# Reshaping a Minibinder Against a Schaalia Thiamine-Binding Protein

The surface that the binder covers is a β-strand with a helix beside it, both on the thiamine-binding protein from *Schaalia* (the chain shown may be one domain of it). The binder is a minibinder of 84 residues.

Target: MLFAFSVAPMTTPHEDGSVTEAVARAVDIVRKSGLPNETSSMFTTIEGEWDEVMPVIKAACAAVAEVSPRVSLVLKADLRPGFTGEMTAKVERLNSALEQMDQ

Starting binder: SNYSVDIDITLDKENKSFDVEIEVYDDEGLDDNVEEVMKERIQELRDEYAGEDEEIQKQIDNIKEMFKMILEFFGLDPDYLDNN

Co-folded model of the target and the binder:
Amino acid sequence: MLFAFSVAPMTTPHEDGSVTEAVARAVDIVRKSGLPNETSSMFTTIEGEWDEVMPVIKAACAAVAEVSPRVSLVLKADLRPGFTGEMTAKVERLNSALEQMDQ
Amino acid sequence: SNYSVDIDITLDKENKSFDVEIEVYDDEGLDDNVEEVMKERIQELRDEYAGEDEEIQKQIDNIKEMFKMILEFFGLDPDYLDNN
Repeated sequence: MLFAFSVAPMTTPHEDGSVTEAVARAVDIVRKSGLPNETSSMFTTIEGEWDEVMPVIKAACAAVAEVSPRVSLVLKADLRPGFTGEMTAKVERLNSALEQMDQ
Repeated sequence: SNYSVDIDITLDKENKSFDVEIEVYDDEGLDDNVEEVMKERIQELRDEYAGEDEEIQKQIDNIKEMFKMILEFFGLDPDYLDNN
């Protein structure tokens, strides 16, 4: 199964520094999970089974919520049983599509 | 609550998998009943895919559990989805 999430605090100018630190802690939780993961400027992706990934996302989101009383959450999931390497395969399909657009 | 929710769910029948996208955000001016929206969406999936095989039904159950996690995160009632 592939998951992508983004948790964004409702920012104010006086909270920007603690928000960046909280987001970094959230990404660190994902990186230390032992699951295949990748973080872009817009989303963090995680590959794993349901019971492996959902606690990680919950913990990462909780880290942001500690410093912001108001947050937004975007969660994307491809709920496909028994597949591994989907994160790499999706990136390769995207790269191939982008290369075709250049032709 | 002061939240809005946008849900986009599509079935990939070839792989028997759902592509799920959920956004929950603070919307000044309008306030969704997030629990009710989620409950209605699960019921729509069960009605639309009634009679589909066990794997598709299992994925609908997984979507419901994902919704419960989100409700709990926003301080809402995850057990609302279990009420009839």

On the target, the strand runs from Val71 to Leu79 and is mostly greasy, with charged Lys76 and Asp78 near one end and Arg80 just beyond. The helix offers Trp50, Met54, Lys58, Cys61 and Ala65. The binder answers with two elements. Its strand 2 pairs with the target strand through backbone hydrogen bonds from Phe18, Val20, Ile22 and Val24. Its helix 2 lays Ile63, Met66, Ile70, Phe73 and Phe74 against the greasy patches.

Both the structures and the verdicts of better or worse below are computed; nothing here has been measured. At each step, mutations go into the best design so far, called the template.

## Step 1: N62I and F73D

Both mutations sit on helix 2 of the binder. Probably, N62I and F73D together leave the binder binding the target far less tightly. In the template, Asn62 touches the target's Trp50, while Phe73 packs against Cys61, Ala65 and Val71. With the mutations, the model finds no placement it can trust. A likely reason is that Asp73 puts a negative charge where a greasy ring was buried, though the pair was tried together. The template is unchanged.

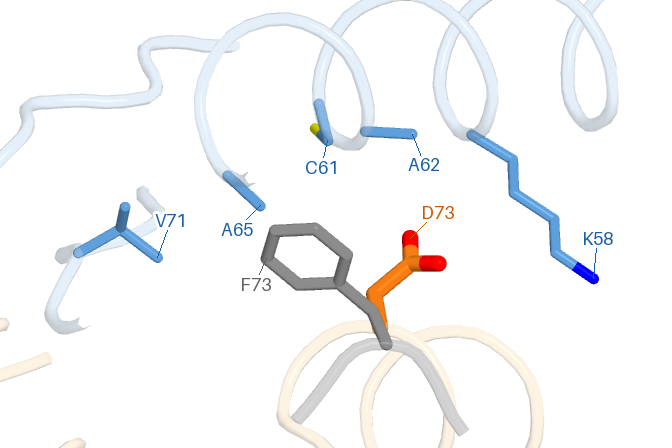
F73D on the earlier design's pose, with the old side chain gray, the new one orange and target residues Lys58, Cys61, Ala62, Ala65 and Val71 blue. These views use one predicted model apiece and draw its polar contacts as dashes; some don't hold up in repeat predictions, and the text doesn't count them.

## Step 2: N15K and S17A

Residue 15 lies in a loop of the binder and residue 17 at the start of strand 2. The predicted effect of N15K with S17A on binding is favorable. Asn15 and Ser17 both rest on the target's Arg80, and their replacements still do. Lys15 also forms a salt bridge with Asp78 of the target, and this pairing of opposite charges may account for the gain. Both mutations enter the template.

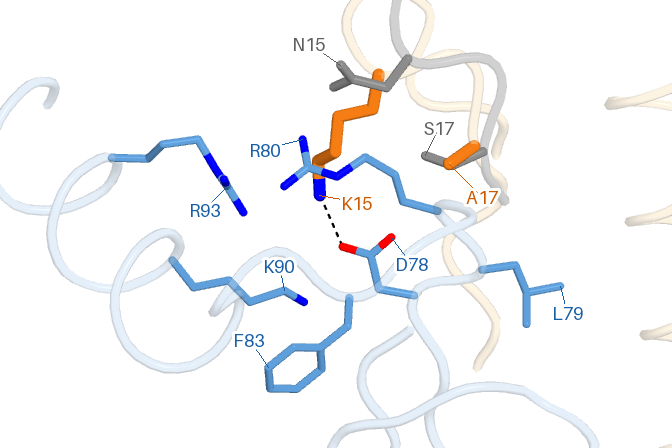
S17A and N15K, with target residues Asp78, Leu79, Arg80, Phe83, Lys90 and Arg93.

## Step 3: I70A and F73I

These mutations trim two greasy side chains on helix 2. Predicted affinity annotation (I70A with F73I): decline from the template. Ile70 packs on the target's Leu73, but Ala70 hardly reaches it. Ile73 keeps Cys61 and gains Lys58, yet gives up Ala65 and Val71. Elsewhere, the Lys15 salt bridge disappears and Met66 trades Met54 for Ala77 and Leu79. The smaller side chain at 70 probably leaves the greasy contact underfilled. Neither mutation is kept.

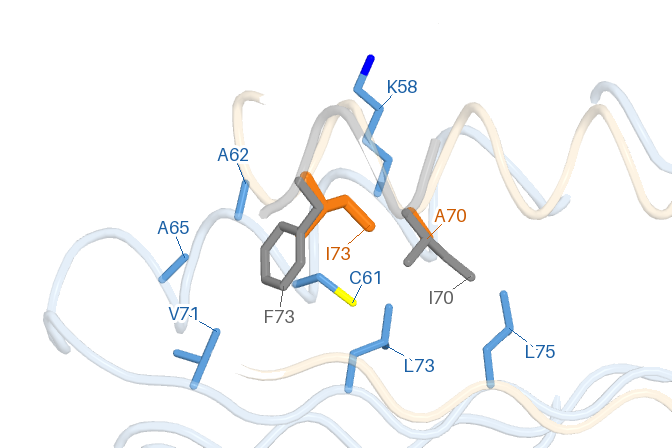
F73I and I70A, with target residues Lys58, Cys61, Ala62, Ala65, Val71, Leu73 and Leu75.

## Step 4: I22M, E55V, N62Y and M66V

One mutation falls in strand 2 and three in helix 2. Probably, this set of four leaves the binder binding the target far less tightly. In the template, Ile22 shares a backbone hydrogen bond with Leu75, Glu55 touches Pro81, Asn62 touches Trp50, and Met66 spans Trp50, Met54 and Leu75. In the new model the binder sits differently and all four positions lose their hold on the target. Valine is shorter than methionine, which may weaken the center of the helix contact, but no single mutation can be blamed. The template stays.

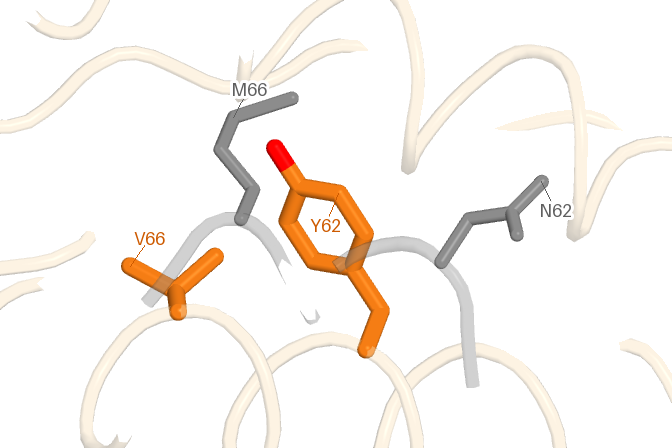
M66V and N62Y, with the old binder laid onto the new pose and no target residue close enough to draw.

## Step 5: K15Q, D19S, V20R and Q59R

Here the mutations cover the loop, strand 2 and helix 2. The predicted effect of the four together on binding is strongly unfavorable. Lys15 loses its salt bridge with Asp78, Val20 its backbone hydrogen bond with Ala77 and its packing on Leu79, and Gln59 its own contact with Leu79. Asp19, which sits uncomfortably near the like-charged Asp78, becomes a serine without lasting contact. The damage spreads to Glu21, Glu23 and Val24. Placing a long, charged arginine where Val20 met a leucine is a plausible cause, though not an isolated one. All four are dropped.

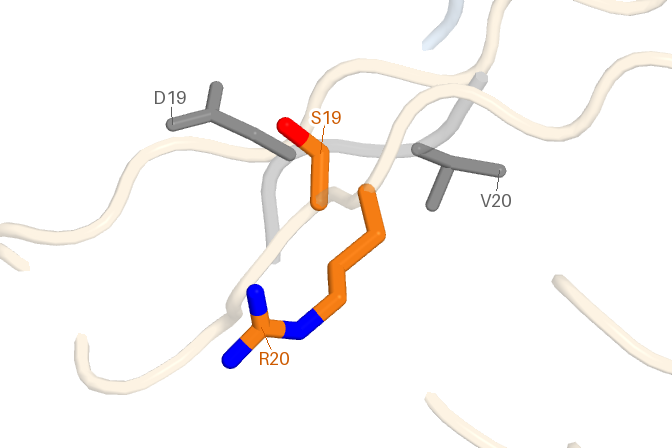
V20R and D19S, with the old binder laid onto the new pose and no target residue close enough to draw.

## Step 6: K15G and D31T

Both mutations are in binder loops. Predicted affinity annotation (K15G with D31T): steep decline from the template. Lys15 bridges to Asp78 and lies on Arg80, whereas Asp31 has no steady contact to lose. The variant yields no dependable pose. Glycine has no side chain with which to replace those lysine contacts, which probably matters, although so large a drop is more than the contacts explain. The template keeps Lys15 and Asp31.

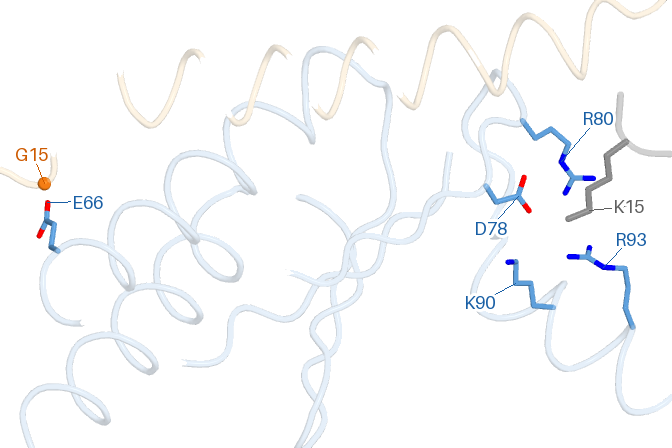
K15G on the earlier design's pose, with target residues Glu66, Asp78, Arg80, Lys90 and Arg93.

## Step 7: K15R, A17Y, F18M and I70T

Three mutations cluster near the start of strand 2, and the fourth is on helix 2. Probably, the set leaves the binder binding the target less tightly. Arg15 keeps the positive charge but loses steady contact with the target. Tyr17 still packs on Arg80, and Met18 keeps the backbone hydrogen bond with Leu79. Thr70 only grazes Leu73 and Leu75, where Ile70 packed firmly on Leu73. The smaller, more polar threonine may be part of the cost. The template does not change.

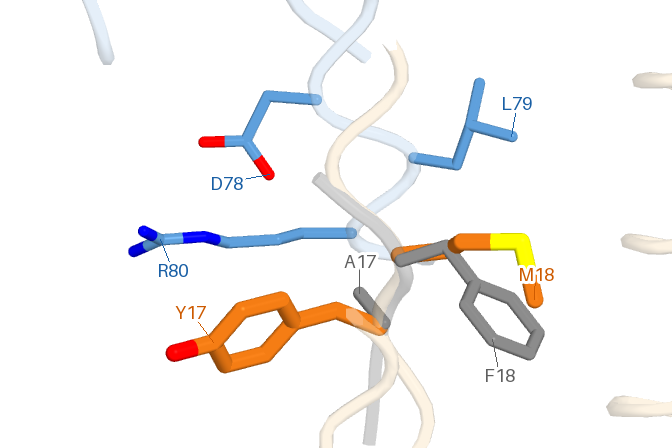
A17Y and F18M, with target residues Asp78, Leu79 and Arg80.

## Step 8: N62R and M69F

Both mutations lie on helix 2, facing the target's helix. The predicted effect of N62R with M69F on binding is favorable. Arg62 keeps Trp50 and adds Met1. Phe69 gives up Met54, holds Lys58, and reaches Cys61 and Leu75. Gln59 now makes a side-chain hydrogen bond to the backbone of Arg80, while the salt bridge from Lys15 to Asp78 is lost. The larger, aromatic Phe69 probably covers more of the target, but the two mutations arrive together. Both join the template.

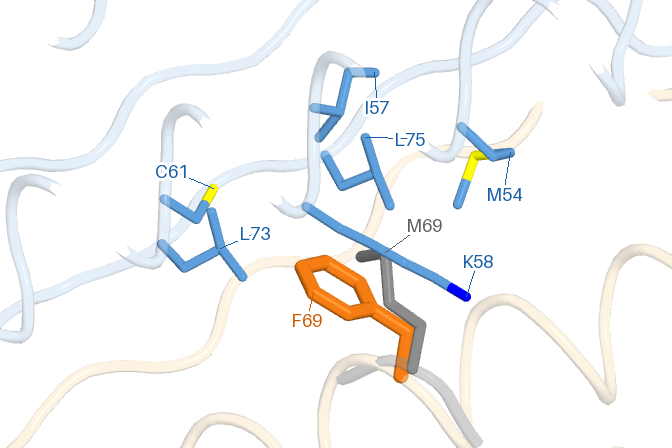
M69F, with target residues Met54, Ile57, Lys58, Cys61, Leu73 and Leu75.

## Step 9: Y25S and D26H

This pair sits at the end of strand 2. Predicted affinity annotation (Y25S with D26H): no departure from the template. Ser25 still touches the target's Ser72, as Tyr25 did. Asp26 gives up its salt bridge with Arg70, but His26 packs on that arginine and bonds to Val71 through both its backbone and its side chain. The new hydrogen bonds may simply offset the lost charge pair. The mutations are not carried forward.

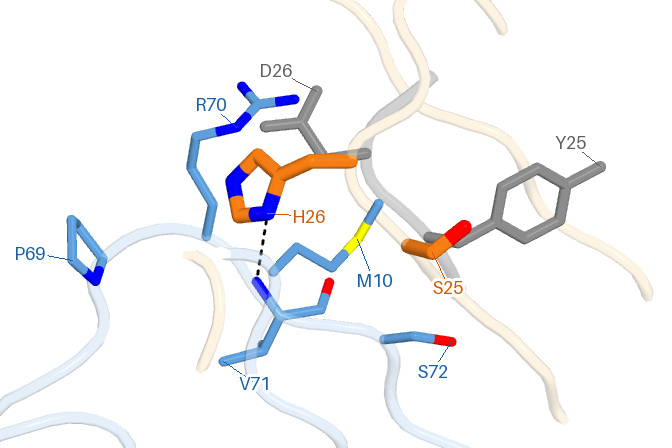
D26H and Y25S, with target residues Met10, Pro69, Arg70, Val71 and Ser72.

## Step 10: K15L and F74A

One mutation is in the loop, the other near the end of helix 2. Probably, K15L and F74A together leave the binder binding the target less tightly. In the current template, Lys15 only brushes Pro81, and Leu15 moves onto Arg80. Phe74 packs on Val71 and Leu73, while Ala74 touches nothing steadily. The loss of a large greasy side chain at 74 is the likelier cost. The template keeps Lys15 and Phe74.

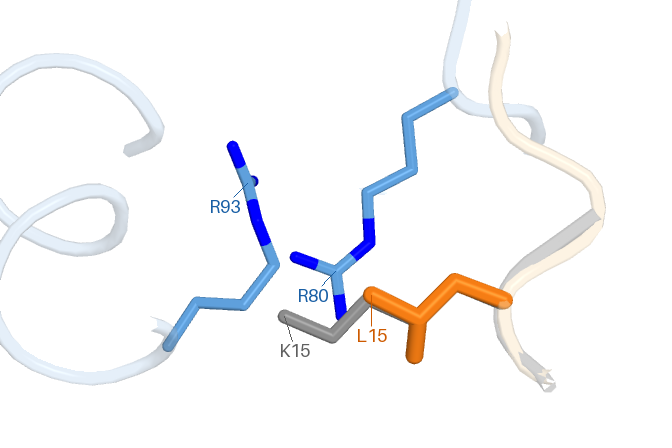
K15L, with the old binder laid onto the new pose and target residues Arg80 and Arg93.

## Step 11: R62L and F73Y

Both mutations are on helix 2. The predicted effect of R62L with F73Y on binding is null. Leu62 holds the same two target residues as Arg62, Met1 and Trp50. Tyr73 keeps every contact of Phe73, adds Val7, and makes a side-chain hydrogen bond to the backbone of Cys61. Against that, Gln59 loses its contacts with Arg80. These gains and losses may cancel. The template is left alone.

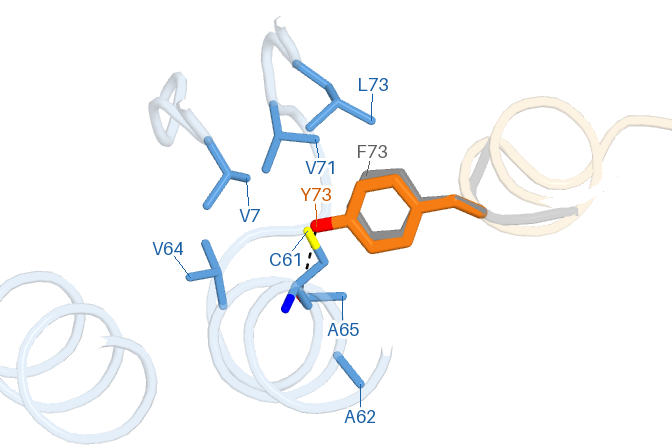
F73Y, with target residues Val7, Cys61, Ala62, Val64, Ala65, Val71 and Leu73.

## Step 12: A17E, Q59F, R62E and F69G

One mutation is in strand 2 and three are along helix 2. Predicted affinity annotation (all four together): steep decline from the template. Before the change, Ala17 rests on Arg80, Gln59 packs on Leu79 and Arg80 and bonds to the backbone of Arg80, Arg62 covers Met1 and Trp50, and Phe69 covers Lys58, Cys61 and Leu75. Afterward, the model commits to no pose. Glycine at 69 removes a whole aromatic side chain, a probable contributor among four. None is adopted.

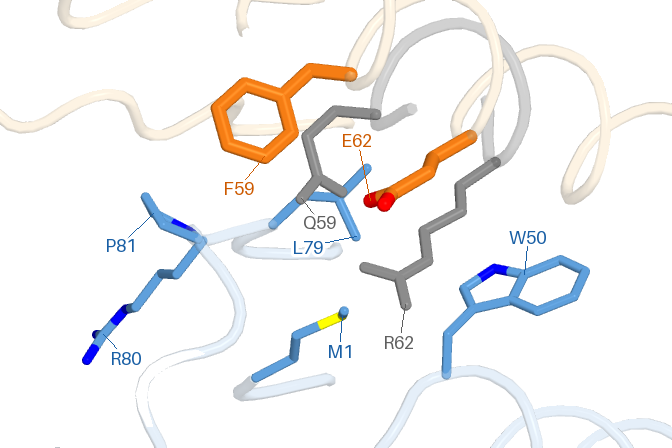
Q59F and R62E, with target residues Met1, Trp50, Leu79, Arg80 and Pro81.

## Step 13: Q59L and I63Q

These two helix 2 positions both meet the target's Leu79. Probably, Q59L and I63Q together leave the binder binding the target less tightly. Leu59 still packs on Leu79 and Arg80 and adds Pro81, but the hydrogen bond to the backbone of Arg80 is gone. Gln63 stays on Leu79, and Arg62 lets go of Met1. The missing hydrogen bond, which leucine's side chain cannot make, may explain part of the loss. Gln59 and Ile63 remain in the template.

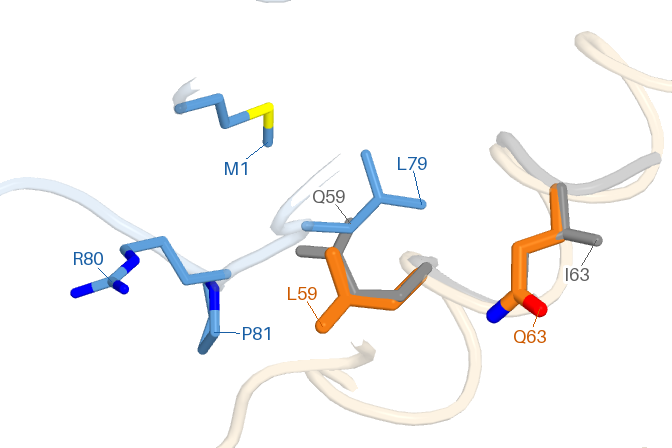
Q59L and I63Q, with target residues Met1, Leu79, Arg80 and Pro81.

## Step 14: L30E and F69M

Residue 30 is in a loop and residue 69 on helix 2. The predicted effect of L30E with F69M on binding is unfavorable. Position 30 has no steady contact before or after. Met69 regains Met54 and holds Lys58, but loses Cys61 and Leu75. Glu72 forms a salt bridge with Lys58, and Gln59 shifts its hydrogen bond from Arg80 to the backbone of Leu79. Losing the aromatic ring at 69 is the likelier cause. The template keeps Leu30 and Phe69.

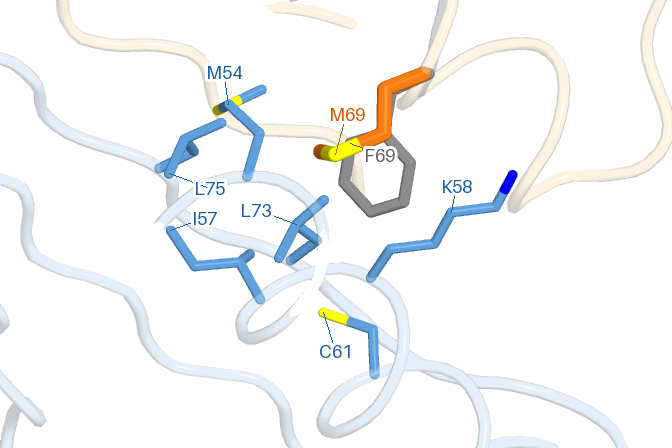
F69M, with target residues Met54, Ile57, Lys58, Cys61, Leu73 and Leu75.

## Step 15: K15E and E65M

The first mutation reverses a charge in the loop; the second removes one on helix 2. Predicted affinity annotation (K15E with E65M): no departure from the template. Glu15 forms a salt bridge with Arg80, where Lys15 had only a glancing touch on Pro81. Met65 keeps the contact with Trp50 that Glu65 made. The contacts do not show why the new salt bridge brings no predicted gain. The template stands.

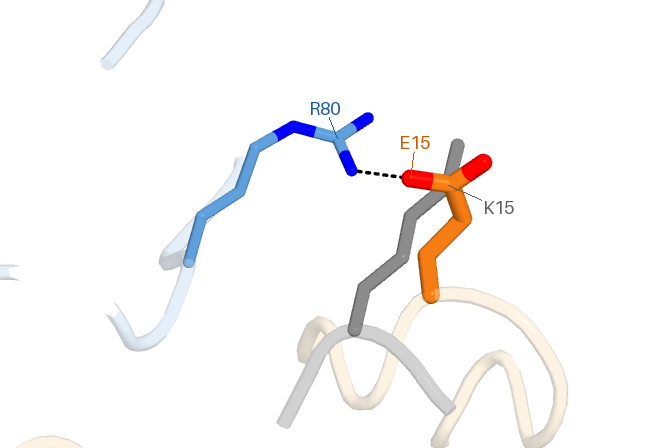
K15E, with target residue Arg80.

## Step 16: Y25S, D26H, Q59N and F73L

The strand 2 pair from Step 9 returns with two helix 2 mutations. Probably, the four together leave the binder binding the target more tightly. Ser25 keeps Ser72, and His26 packs on Arg70 and pairs with Val71 through its backbone. Asn59 packs on Leu79 and makes a side-chain hydrogen bond to its backbone, in place of Gln59's bond to Arg80. Leu73 keeps only Cys61, while Phe18, Met66 and Ile70 gain contacts with Leu79, Met54 and Leu73 of the target. Since Y25S and D26H were neutral by themselves, the gain probably depends on Q59N, F73L or the combination. All four enter the template.

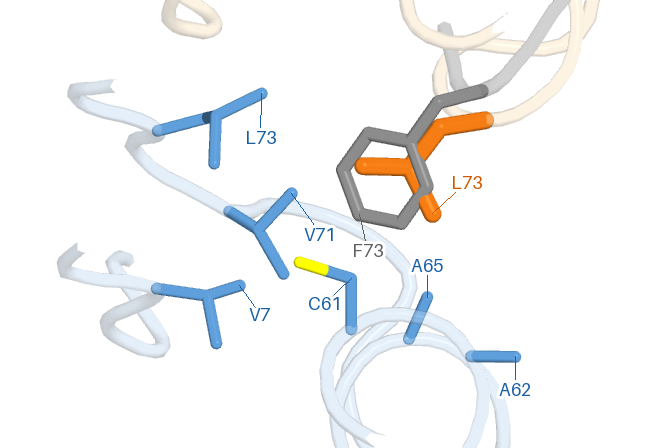
F73L, with target residues Val7, Cys61, Ala62, Ala65, Val71 and Leu73.

## Step 17: I22W, H26V, E55W and F74I

Two mutations are in strand 2 and two in helix 2. The predicted effect of this set on binding is strongly unfavorable. Trp22 and Val26 lose the backbone hydrogen bonds with Leu75 and Val71 and only graze those residues. Trp55 still packs on Pro81, but Ile74 drops Val71 and Leu73. Glu21, Ser25 and Ile63 also lose contacts. Weaker pairing between the two strands probably explains much of this, whichever mutation starts it. The template is untouched.

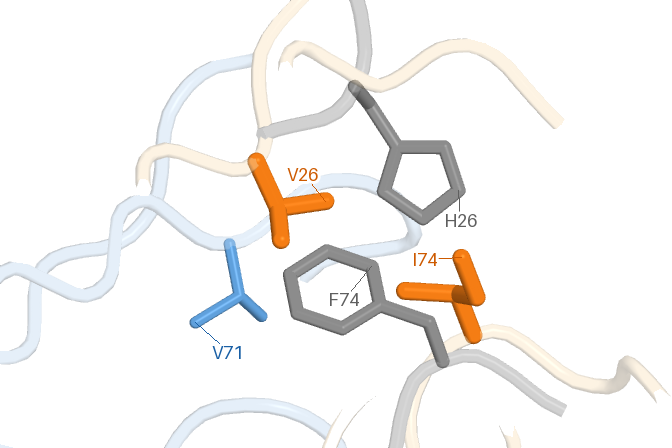
H26V and F74I, with the old binder laid onto the new pose and target residue Val71.

## Step 18: D6N and E44Q

These mutations remove negative charges from strand 1 and helix 1. Predicted affinity annotation (D6N with E44Q): no departure from the template. Neither position has steady contact with the target before or after, which fits the flat result. Neither mutation is kept.

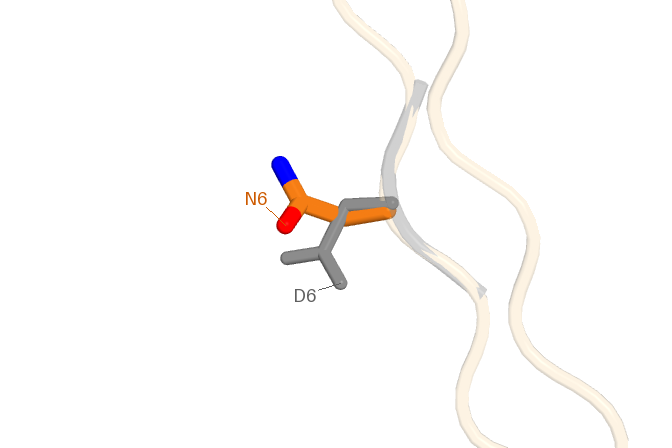
D6N, with no target residue close enough to draw.

## The best design

The best design is the one from Step 16. It carries N15K, S17A, Y25S, D26H, Q59N, N62R, M69F and F73L, and it is predicted to bind far better than the start, with a confidently modelled interface.

Final binder: SNYSVDIDITLDKEKKAFDVEIEVSHDEGLDDNVEEVMKERIQELRDEYAGEDEEIQKNIDRIKEMFKFILELFGLDPDYLDNN

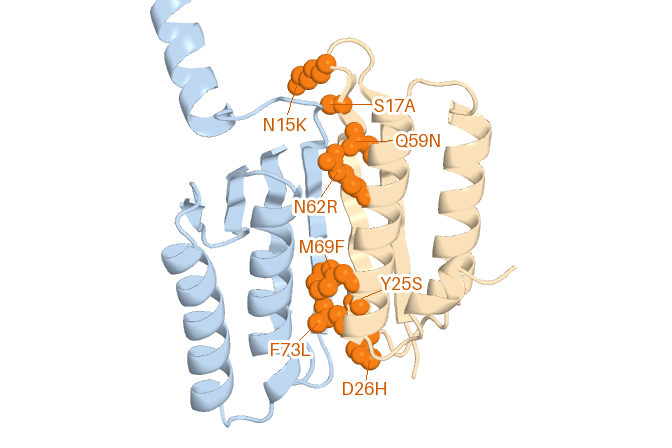
The whole final complex, with the target pale blue, the binder pale orange and the side chains that differ from the start as orange spheres.

## What this target wants from a binder

The predictions favor a binder strand that pairs cleanly with the target's Val71 to Leu79. Phe18, Val20, Ile22, Val24 and His26 carry that pairing through their backbones. Sets that put arginine at 20, or methionine or tryptophan at 22, are all predicted to fare far worse, though always alongside other mutations.

Helix 2 should stay greasy where it meets the target. Ile70 and Phe74 have no successful replacement among those tried. Position 69 favors phenylalanine over methionine, and glycine appears only in a failed set. Position 73 is more tolerant: leucine and tyrosine both appear in sets that hold up, while aspartate appears in one that collapses. At 59, a side chain that can hydrogen-bond to the backbone of Leu79 or Arg80 looks useful; the sets with arginine, phenylalanine or leucine there all decline. At 62, arginine and leucine both cover Met1 and Trp50.

Around Arg80, the evidence is less settled. Lys15 arrives with a predicted gain, yet ends up near the like-charged Arg80, and glutamate there, tried with E65M, is neutral. Alanine at 17 is the safe choice so far. Above all, the predictions advise against burying charge in the greasy patches, shrinking the large side chains at 69, 70 and 74, or disturbing the strand pairing. Mutations far from the interface, such as D6N and E44Q, offer little to gain.